# A minibinder for a Mangrovimonas sorting domain protein

The target is the secretion system C-terminal sorting domain-containing protein from unclassified Mangrovimonas, possibly just one domain of it.

Target sequence: MENNQIDLAKITYSKFSKELKVKASQGTNLKNVSVYNVLGQRILNKTRLNSNETSLIFSRVENQSYVVVIESSEGVFSKIIALNNL

Starting minibinder: SKAAERAARRAKRARELIRELARLRAELTPGVDADKLRRAMQAFKKDNAATYTDANFEEKKEELRKLFEKNKLPLSPAQVDLVMRVFRAIFKSN

The two are predicted to dock like this:
Amino acid sequence: MENNQIDLAKITYSKFSKELKVKASQGTNLKNVSVYNVLGQRILNKTRLNSNETSLIFSRVENQSYVVVIESSEGVFSKIIALNNL
Amino acid sequence: SKAAERAARRAKRARELIRELARLRAELTPGVDADKLRRAMQAFKKDNAATYTDANFEEKKEELRKLFEKNKLPLSPAQVDLVMRVFRAIFKSN
């Protein structure tokens, strides 16, 4: 098991605000955040970032895994998150 | 350095996953009911994530093929393999 989520970025989702929040580790800036569903469709994309954190509006969450691809000042990585619509 | 090597491996894995996802989208658009496929894939993940290992990849792939056949999803053997490789990446992230 890789500990990438804790070391590189924290990703949380608020059902109340419908925001997917991405916060990189201290000293790291986000450049691009993309979210894909299991069919490979890119459902969210926020580009040209230059900040430690960002939020994306994600209103139509379904009970499934999503692939989050993050480009940062420290490189590109991905995280798999499990979300639900409850 | 070891930190640079870890970053390179993460980038390589992310790039491969992006490539597999892009290929899946490109190869599945014509003739396949996307909503039905998505629902079948969600069911497969739910039923198989806890039991998946690399040792049972081919067994799980056959189960995936049967699920698609049951749901009248006409995916080719190459497309089934592609979906299964995406699931492998998903399952190993947990």
């Amino acid at each position: 098991m890789e500990n990438n989520q804790i070391d590189l970025a924290k990703i949380t989702y608020s059902k109340f605000s419908k925001e997917l929040k991405v916060k990189a580790s201290q000293g790291t800036n986000l450049k691009n955040v993309s979210v894909y569903n299991v069919l490979g469709q890119r459902i969210l994309n926020k580009t040209r970032l230059n900040s430690n954190e960002t939020s994306l509006i994600f209103s139509r969450v379904e009970n499934q895994s999503y692939v989050v691809v993050i480009e940062s000042s420290e490189g590109v990585f991905s995280k798999i998150i499990a979300l639900n619509n409850l | 350095s070891k930190a640079a090597e870890r970053a390179a491996r993460r980038a390589k894995r992310a790039r491969e996953l992006i490539r597999e996802l892009a290929r899946l989208r490109a190869e599945l658009t014509p003739g396949v009911d996307a909503d039905k496929l998505r629902r079948a894939m969600q069911a497969f993940k739910k039923d198989n994530a806890a039991t998946y290992t690399d040792a049972n990849f081919e067994e799980k792939k056959e189960e995936l093929r049967k699920l698609f056949e049951k749901n009248k999803l006409p995916l080719s053997p190459a497309q089934v393999d592609l979906v299964m490789r995406v699931f492998r990446a998903i399952f190993k992230s947990n």

All structures and binding effects described here are computed, and none has been measured.

## Helix 1 and its neighboring helices

### Round 1: What happens when the binder's Leu17 goes to Ser in helix 1, and Ser93 to Met in helix 4?

Prediction: The pair scores far below the baseline, which for now is the starting design. Leu17 packs against the target's Val67, while Ser93 only grazes its Ile80. The variant has no reliable bound structure. Losing leucine's hydrophobic cover may be responsible, though the swaps cannot be separated.

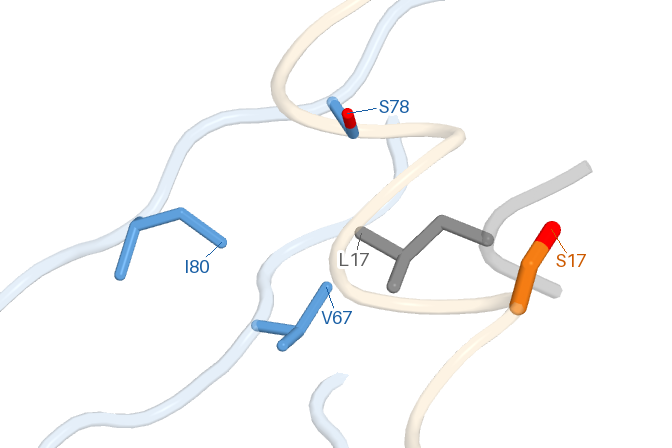
Leu17 to Ser overlaid on the baseline pose, with the old side chain gray, the new one orange, and target Val67, Ser78 and Ile80 blue. Here and below, any dashes link polar atoms that lie close in one sampled model; the discussion ignores those that don't recur across predictions.

### Round 2: How do Ala14 to Ser and Leu21 to Thr, both in helix 1, fare?

Prediction: They are predicted to be very harmful, leaving the binding mode uncertain. Ala14 rests on the target's Val76 and Phe77, and Leu21 on its Tyr36, Gly40 and Val67. Shorter, more polar threonine may fill that hydrophobic space poorly.

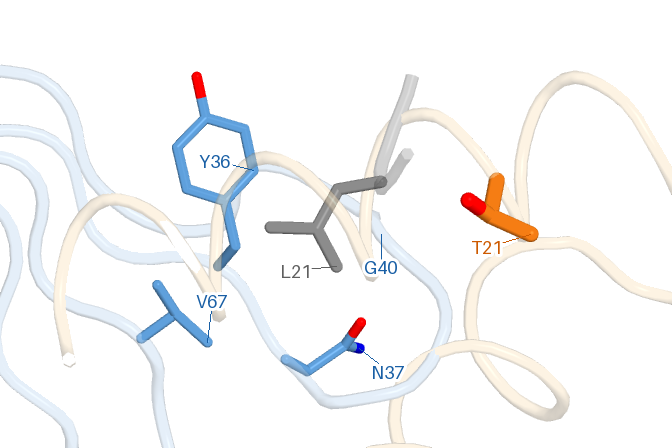
Leu21 to Thr overlaid on the baseline pose, near target Tyr36, Gly40 and Val67.

### Round 3: What about Gln42 to His in helix 2, Ile90 to Tyr in helix 4, and Asn94 to Phe at the binder's tip?

Prediction: The predicted effect is negative. Gln42 lies against the target's Gln64 and Ile90 against its Ile80, while Asn94 has no lasting partner. The added rings may be hard to accommodate, but the new pose is too uncertain to tell.

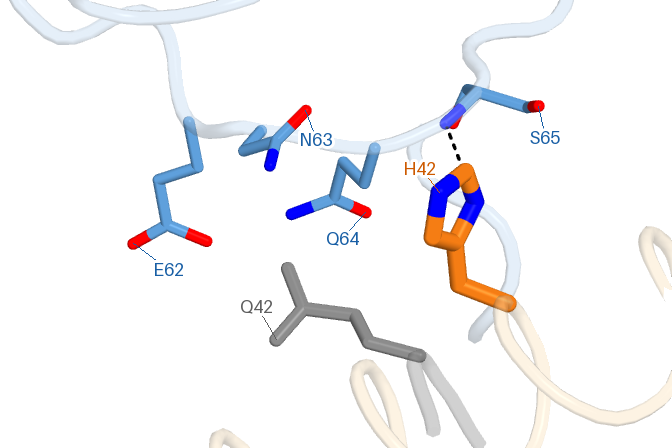
Gln42 to His beside target Glu62, Asn63, Gln64 and Ser65.

## Around the target's Leu39 loop

### Round 4: What does Leu24 to Tyr, in helix 1, do alone?

Prediction: This swap is predicted to be strongly deleterious. Leu24 meets the target's Leu39, and with tyrosine no dependable complex emerges. The loss belongs to this position alone, suggesting that a long, rigid ring fits poorly where leucine sits.

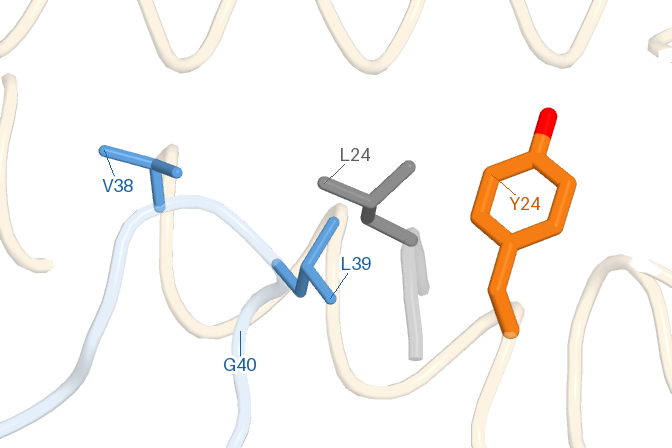
Leu24 to Tyr overlaid on the baseline pose, near target Val38, Leu39 and Gly40.

### Round 5: And Leu24 to Thr, together with Arg38 to Val in helix 2?

Prediction: The variant falls far below the baseline and cannot be placed with confidence. Both original residues touch the target's Leu39, and Arg38 also forms a salt bridge with its Glu62. The replacements are shorter, and valine has no charge, so both packing and ion pairing may suffer.

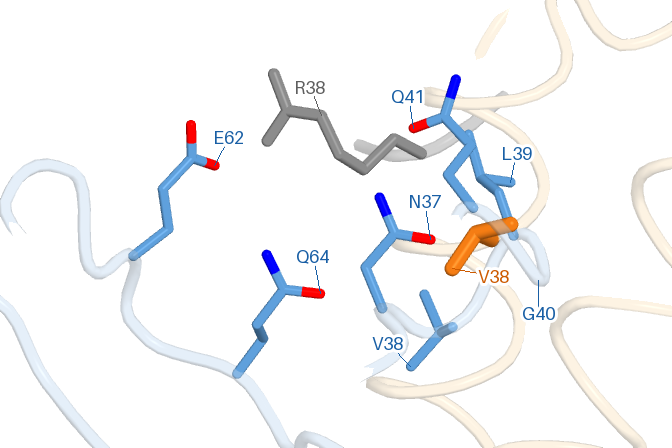
Arg38 to Val overlaid on the baseline pose, near target Leu39, Glu62 and Gln64.

### Round 6: What follows from Arg25 to Glu in helix 1 and Met41 to Ile in helix 2?

Prediction: The predicted effect is strongly negative. Arg25 lies along the target's Gly40 and Gln41, and Met41 covers its Val38. Either the charge reversal or the exchange of flexible methionine for branched isoleucine could explain why no trustworthy pose remains.

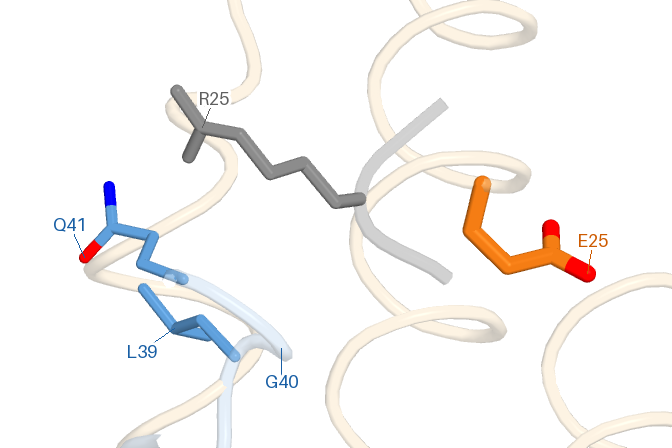
Arg25 to Glu overlaid on the baseline pose, near target Leu39, Gly40 and Gln41.

## Helix 2 and the flanks of the site

### Round 7: What does Gln42 to Asn, in helix 2, do alone?

Prediction: It is predicted to be highly beneficial, and the variant becomes the baseline. Gln42 simply packs against the target's Gln64. Asn42 keeps that contact, adds packing on the target's Val38, and hydrogen-bonds to Gln64 and the backbone of Ser65. The binder's Arg38 now reaches Gln64 too. Being one carbon shorter apparently puts the amide where these polar partners can use it.

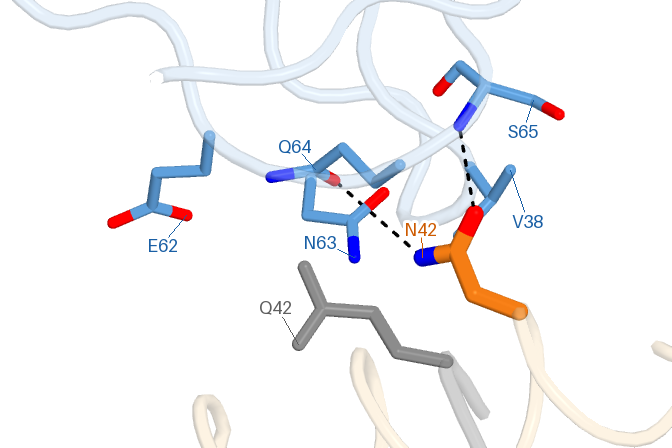
Gln42 to Asn beside target Val38, Gln64 and Ser65.

### Round 8: How do Ala14 to Arg in helix 1 and Ile90 to Glu in helix 4 fare?

Prediction: Together they score far below the new baseline, with no convincing bound arrangement. Ala14 faces the target's Val76 and Phe77, and Ile90 now touches its Val67 and Ile80. Both swaps bring charge to hydrophobic surfaces, where shedding water is probably costly, and arginine also needs much more room.

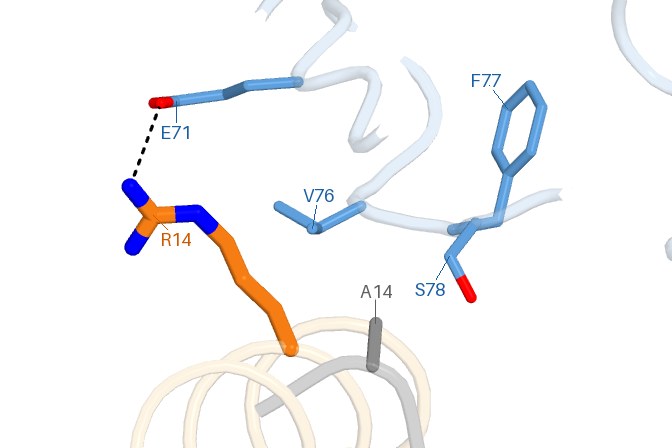
Ala14 to Arg beside target Glu71, Val76, Phe77 and Ser78.

### Round 9: What about Arg10 to Lys in helix 1, Met41 to Arg in helix 2, and Asn94 to Glu at the tip?

Prediction: The set is predicted to be very harmful. Arg10 leans on the target's Leu8 and Phe77, Met41 on its Val38, and Asn94 now on its Ile80. Lysine preserves a charge, whereas the other swaps introduce charges beside nonpolar side chains. That may be the trouble, but no reliable structure supports the idea.

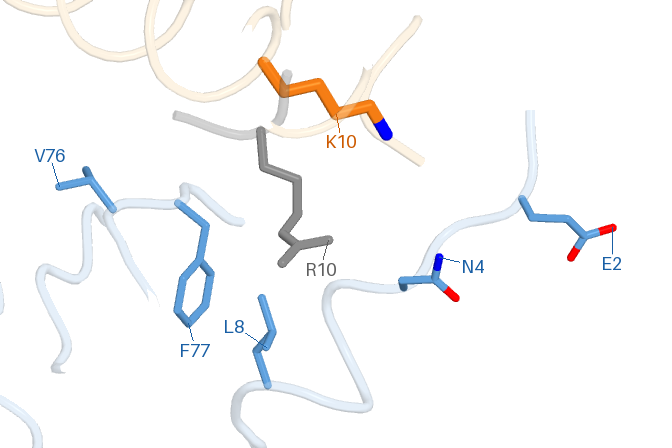
Arg10 to Lys overlaid on the baseline pose, near target Leu8 and Phe77.

### Round 10: What if Leu24 goes to Ile in helix 1, with Asn42 to Gly and Lys45 to Arg in helix 2?

Prediction: This combination scores below the baseline. Ile24 still meets the target's Leu39, but Gly42 loses asparagine's hydrogen bonds and only brushes the target's Asn63 and Gln64. Arg45 packs on the target's Ser65 without lysine's hydrogen bond. Packing shifts elsewhere, and the binder's Arg25 loses a hydrogen bond to the target's Gly40 backbone. The thinner polar network plausibly explains the decline.

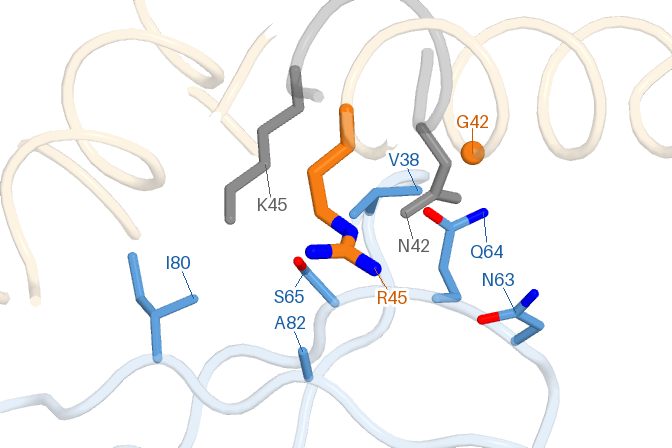
Lys45 to Arg and Asn42 to Gly beside target Val38, Asn63, Gln64 and Ser65.

## Helix 1 over the target's strands

### Round 11: What comes of Leu21 to Phe in helix 1 with Arg38 to Met in helix 2?

Prediction: The predicted effect is large and negative, and the pose is unresolved. Phenylalanine is hydrophobic but may be too broad for leucine's place among the target's Tyr36, Gly40 and Val67. Methionine could mimic arginine's packing on the target's Leu39 and Gln64, but not its salt bridge to Glu62.

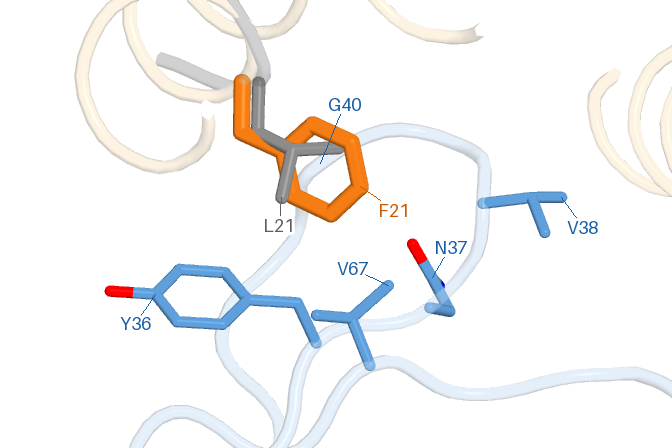
Leu21 to Phe beside target Tyr36, Gly40 and Val67.

### Round 12: How do Arg6 to Tyr, Ile18 to Met and Leu21 to Val, all in helix 1, fare?

Prediction: They are predicted to be strongly deleterious. Arg6 hardly reaches the target's Asn4, Ile18 sits on its Val69, and Leu21 on its Tyr36, Gly40 and Val67. The latter two positions stay nonpolar, yet no credible complex appears, hinting that shape matters as well as hydrophobicity.

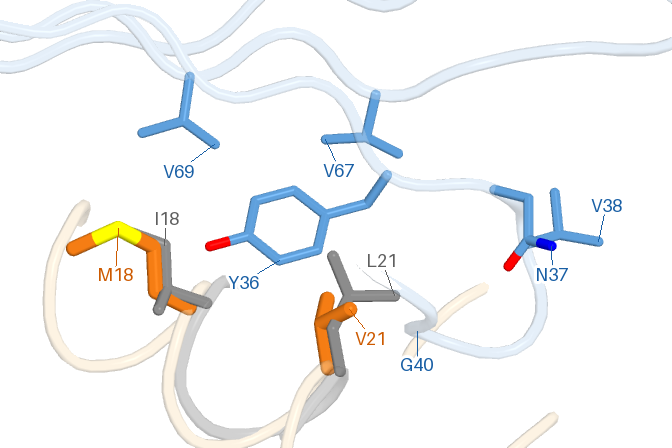
Leu21 to Val and Ile18 to Met overlaid on the baseline pose, near target Tyr36, Val67 and Val69.

### Round 13: And Leu17 to Arg with Leu21 to Asn, one helical turn apart?

Prediction: The pair lands far below the baseline, without a settled pose. Both leucines cover the target's Val67. A charged group and an amide would probably find that surface a poor substitute for water.

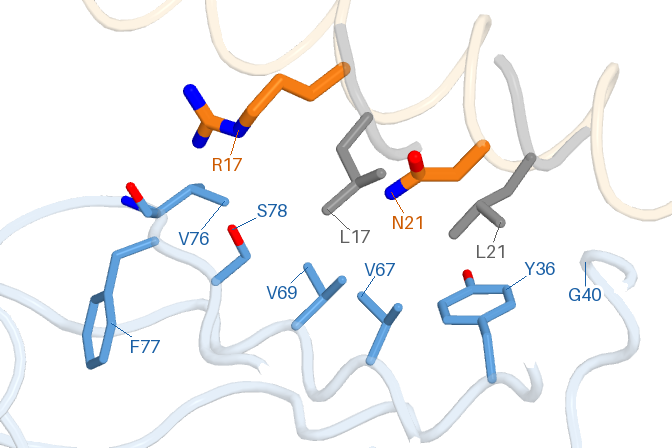
Leu21 to Asn and Leu17 to Arg overlaid on the baseline pose, near target Tyr36, Val67 and Phe77.

## The Leu39 loop and the Val76 to Ile80 strand

### Round 14: What happens with Ala34 to Lys in helix 2 and Val83 to Ala in helix 4?

Prediction: The pair is predicted to be helpful and is carried forward into the baseline. Lys34, like alanine, only skims the target's Leu39, and position 83 has no steady target contact before or after. Hydrogen bonds from the binder's Arg25 to the target's Gly40 backbone, and from Asn42 to the target's Gln64, actually disappear. The contacts do not explain this gain.

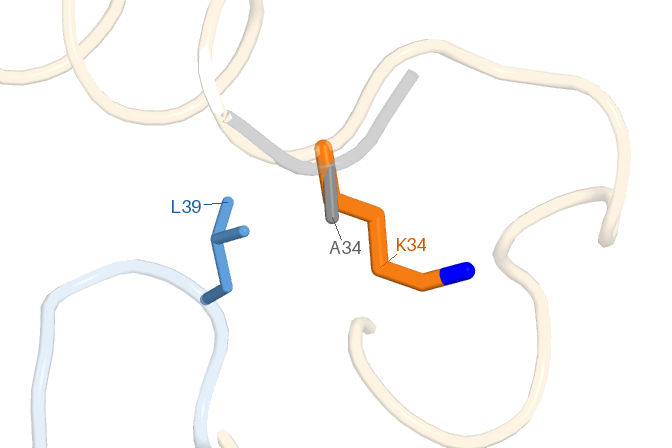
Ala34 to Lys beside target Leu39.

### Round 15: What about Ala11 to Phe, Leu24 to Phe and Arg25 to Ile, all in helix 1?

Prediction: The set is predicted to be very harmful. The binder adopts a different pose, with position 24 moving from the target's Leu39 to its Ser65. Ala11's backbone hydrogen bond to the target's Val76 and Arg25's packing on its Gly40 vanish, and neither replacement finds a stable partner. The added ring bulk may be incompatible with the original fit.

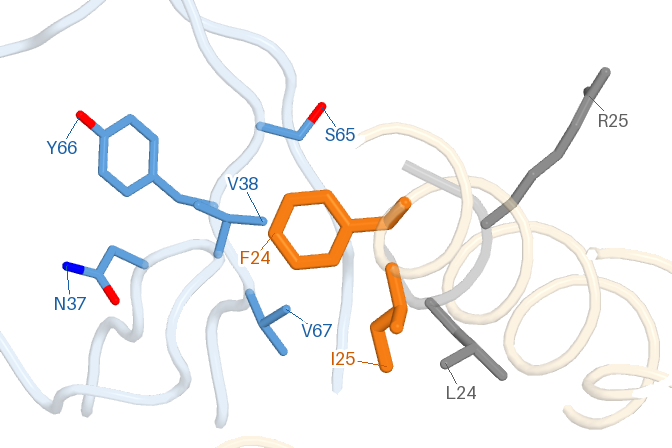
Leu24 to Phe and Arg25 to Ile, with the old binder overlaid on the new pose, near target Val38, Ser65 and Val67.

### Round 16: How do Leu28 to Asn, in the loop after helix 1, and Lys45 to Arg in helix 2 fare?

Prediction: They score far below the baseline. Leu28 lightly touches the target's Leu39, while Lys45 packs and hydrogen-bonds with its Ser65. Arg45 retains a pose in round 10, but this variant has no reliable one. Leu28 may therefore matter more than its light contact suggests, though the backgrounds differ.

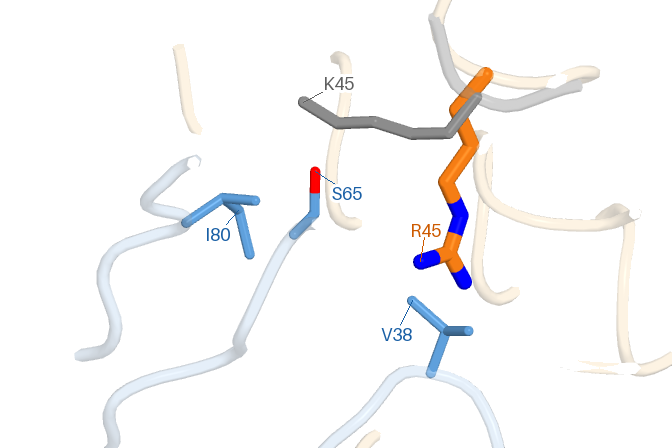
Lys45 to Arg overlaid on the baseline pose, near target Val38, Ser65 and Ile80.

### Round 17: What follows from Arg38 to Lys and Asn42 to Tyr in helix 2, plus Val86 to Thr in helix 4?

Prediction: The predicted effect is strongly negative, with the binder's placement in doubt. Arg38 pairs with the target's Glu62, Asn42 bonds to its Ser65 backbone, and Val86 grazes its Val38. Lysine keeps the charge but not arginine's geometry, and tyrosine may overfill asparagine's space.

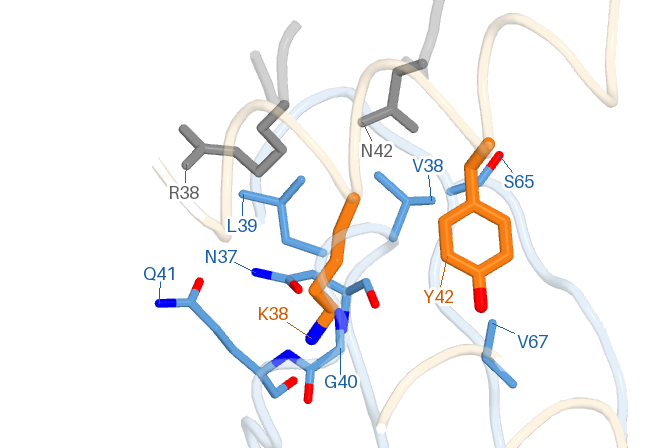
Arg38 to Lys and Asn42 to Tyr overlaid on the baseline pose, near target Val38, Leu39 and Ser65.

### Round 18: What about Ala14 to Ser in helix 1, with Phe87 to Leu and Ser93 to Val in helix 4?

Prediction: The set is predicted to be beneficial and becomes the baseline. Ser14 keeps alanine's packing on the target's Val76 and Phe77 and adds a hydrogen bond to its Ser78. Val93 extends serine's contact with the target's Ile80 to include Ser78, and the binder's Leu28 settles onto the target's Leu39. Position 87 makes no steady target contact either way. No swap earns sole credit, but serine's fit here points to Thr21 as the likelier problem in round 2.

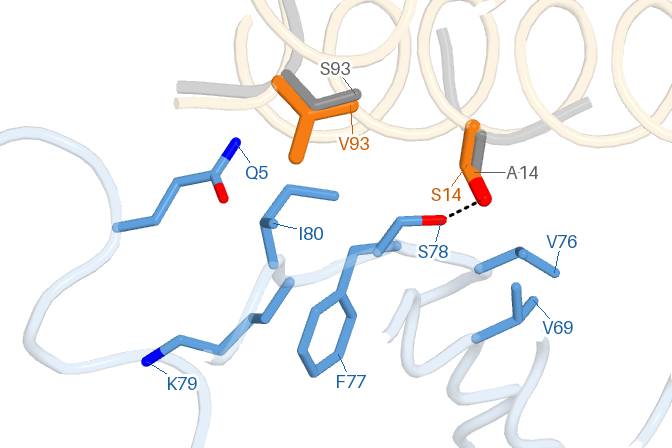
Ala14 to Ser and Ser93 to Val beside target Val76, Phe77, Ser78 and Ile80.

### Round 19: What do Arg13 to Gln and Leu17 to Ala in helix 1, with Arg38 to Asn in helix 2, do?

Prediction: They are predicted to be highly deleterious, yielding no dependable complex. Arg13 has no regular partner, but Leu17 covers the target's Val67, and Arg38 spans its Asn37, Leu39 and Gln64 while pairing with Glu62. Shortening both probably sacrifices packing along with the salt bridge.

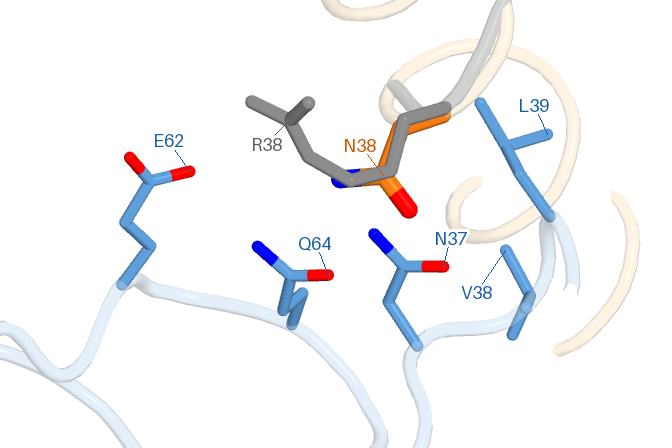
Arg38 to Asn overlaid on the baseline pose, near target Asn37, Leu39, Glu62 and Gln64.

## What the target wants

The best design comes from round 18. It carries Ala14 to Ser, Ala34 to Lys, Gln42 to Asn, Val83 to Ala, Phe87 to Leu and Ser93 to Val, and scores far above the start, with a confidently modelled interface.

Final sequence: SKAAERAARRAKRSRELIRELARLRAELTPGVDKDKLRRAMNAFKKDNAATYTDANFEEKKEELRKLFEKNKLPLSPAQVDLAMRVLRAIFKVN

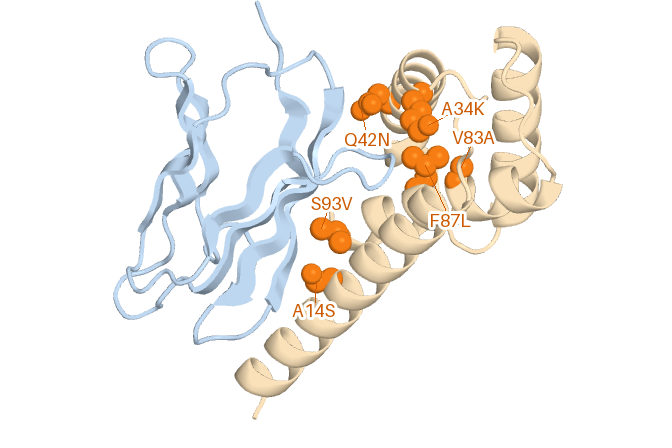
The final complex, with the target pale blue, the binder pale orange, and side chains that differ from the start as orange spheres.

The predictions favor aliphatic cover for the target's hydrophobic surfaces. The binder's Leu17, Ile18 and Leu21 lie over the target's Val67, Val69 and Tyr36. Binder Leu24, Leu28 and Leu37 surround target Leu39, Met41 covers target Val38, and Ile90 and Val93 meet target Ile80.

At the polar positions, they favor precise reach. The binder's Asn42, bonding to the target's Ser65 backbone, is the only gain traced to a single swap. Binder Arg38 pairs with target Glu62, Lys45 bonds to target Ser65, small Ser14 bonds to target Ser78, and Arg25 lies along target Gly40 and Gln41.

The predictions argue against rings at binder positions 24 and 42, charges facing the hydrophobic patches, and replacing Leu17, Leu21 or Arg38. Apart from Leu24 to Tyr, these warnings come from combined swaps, so the blame on any one position remains an inference.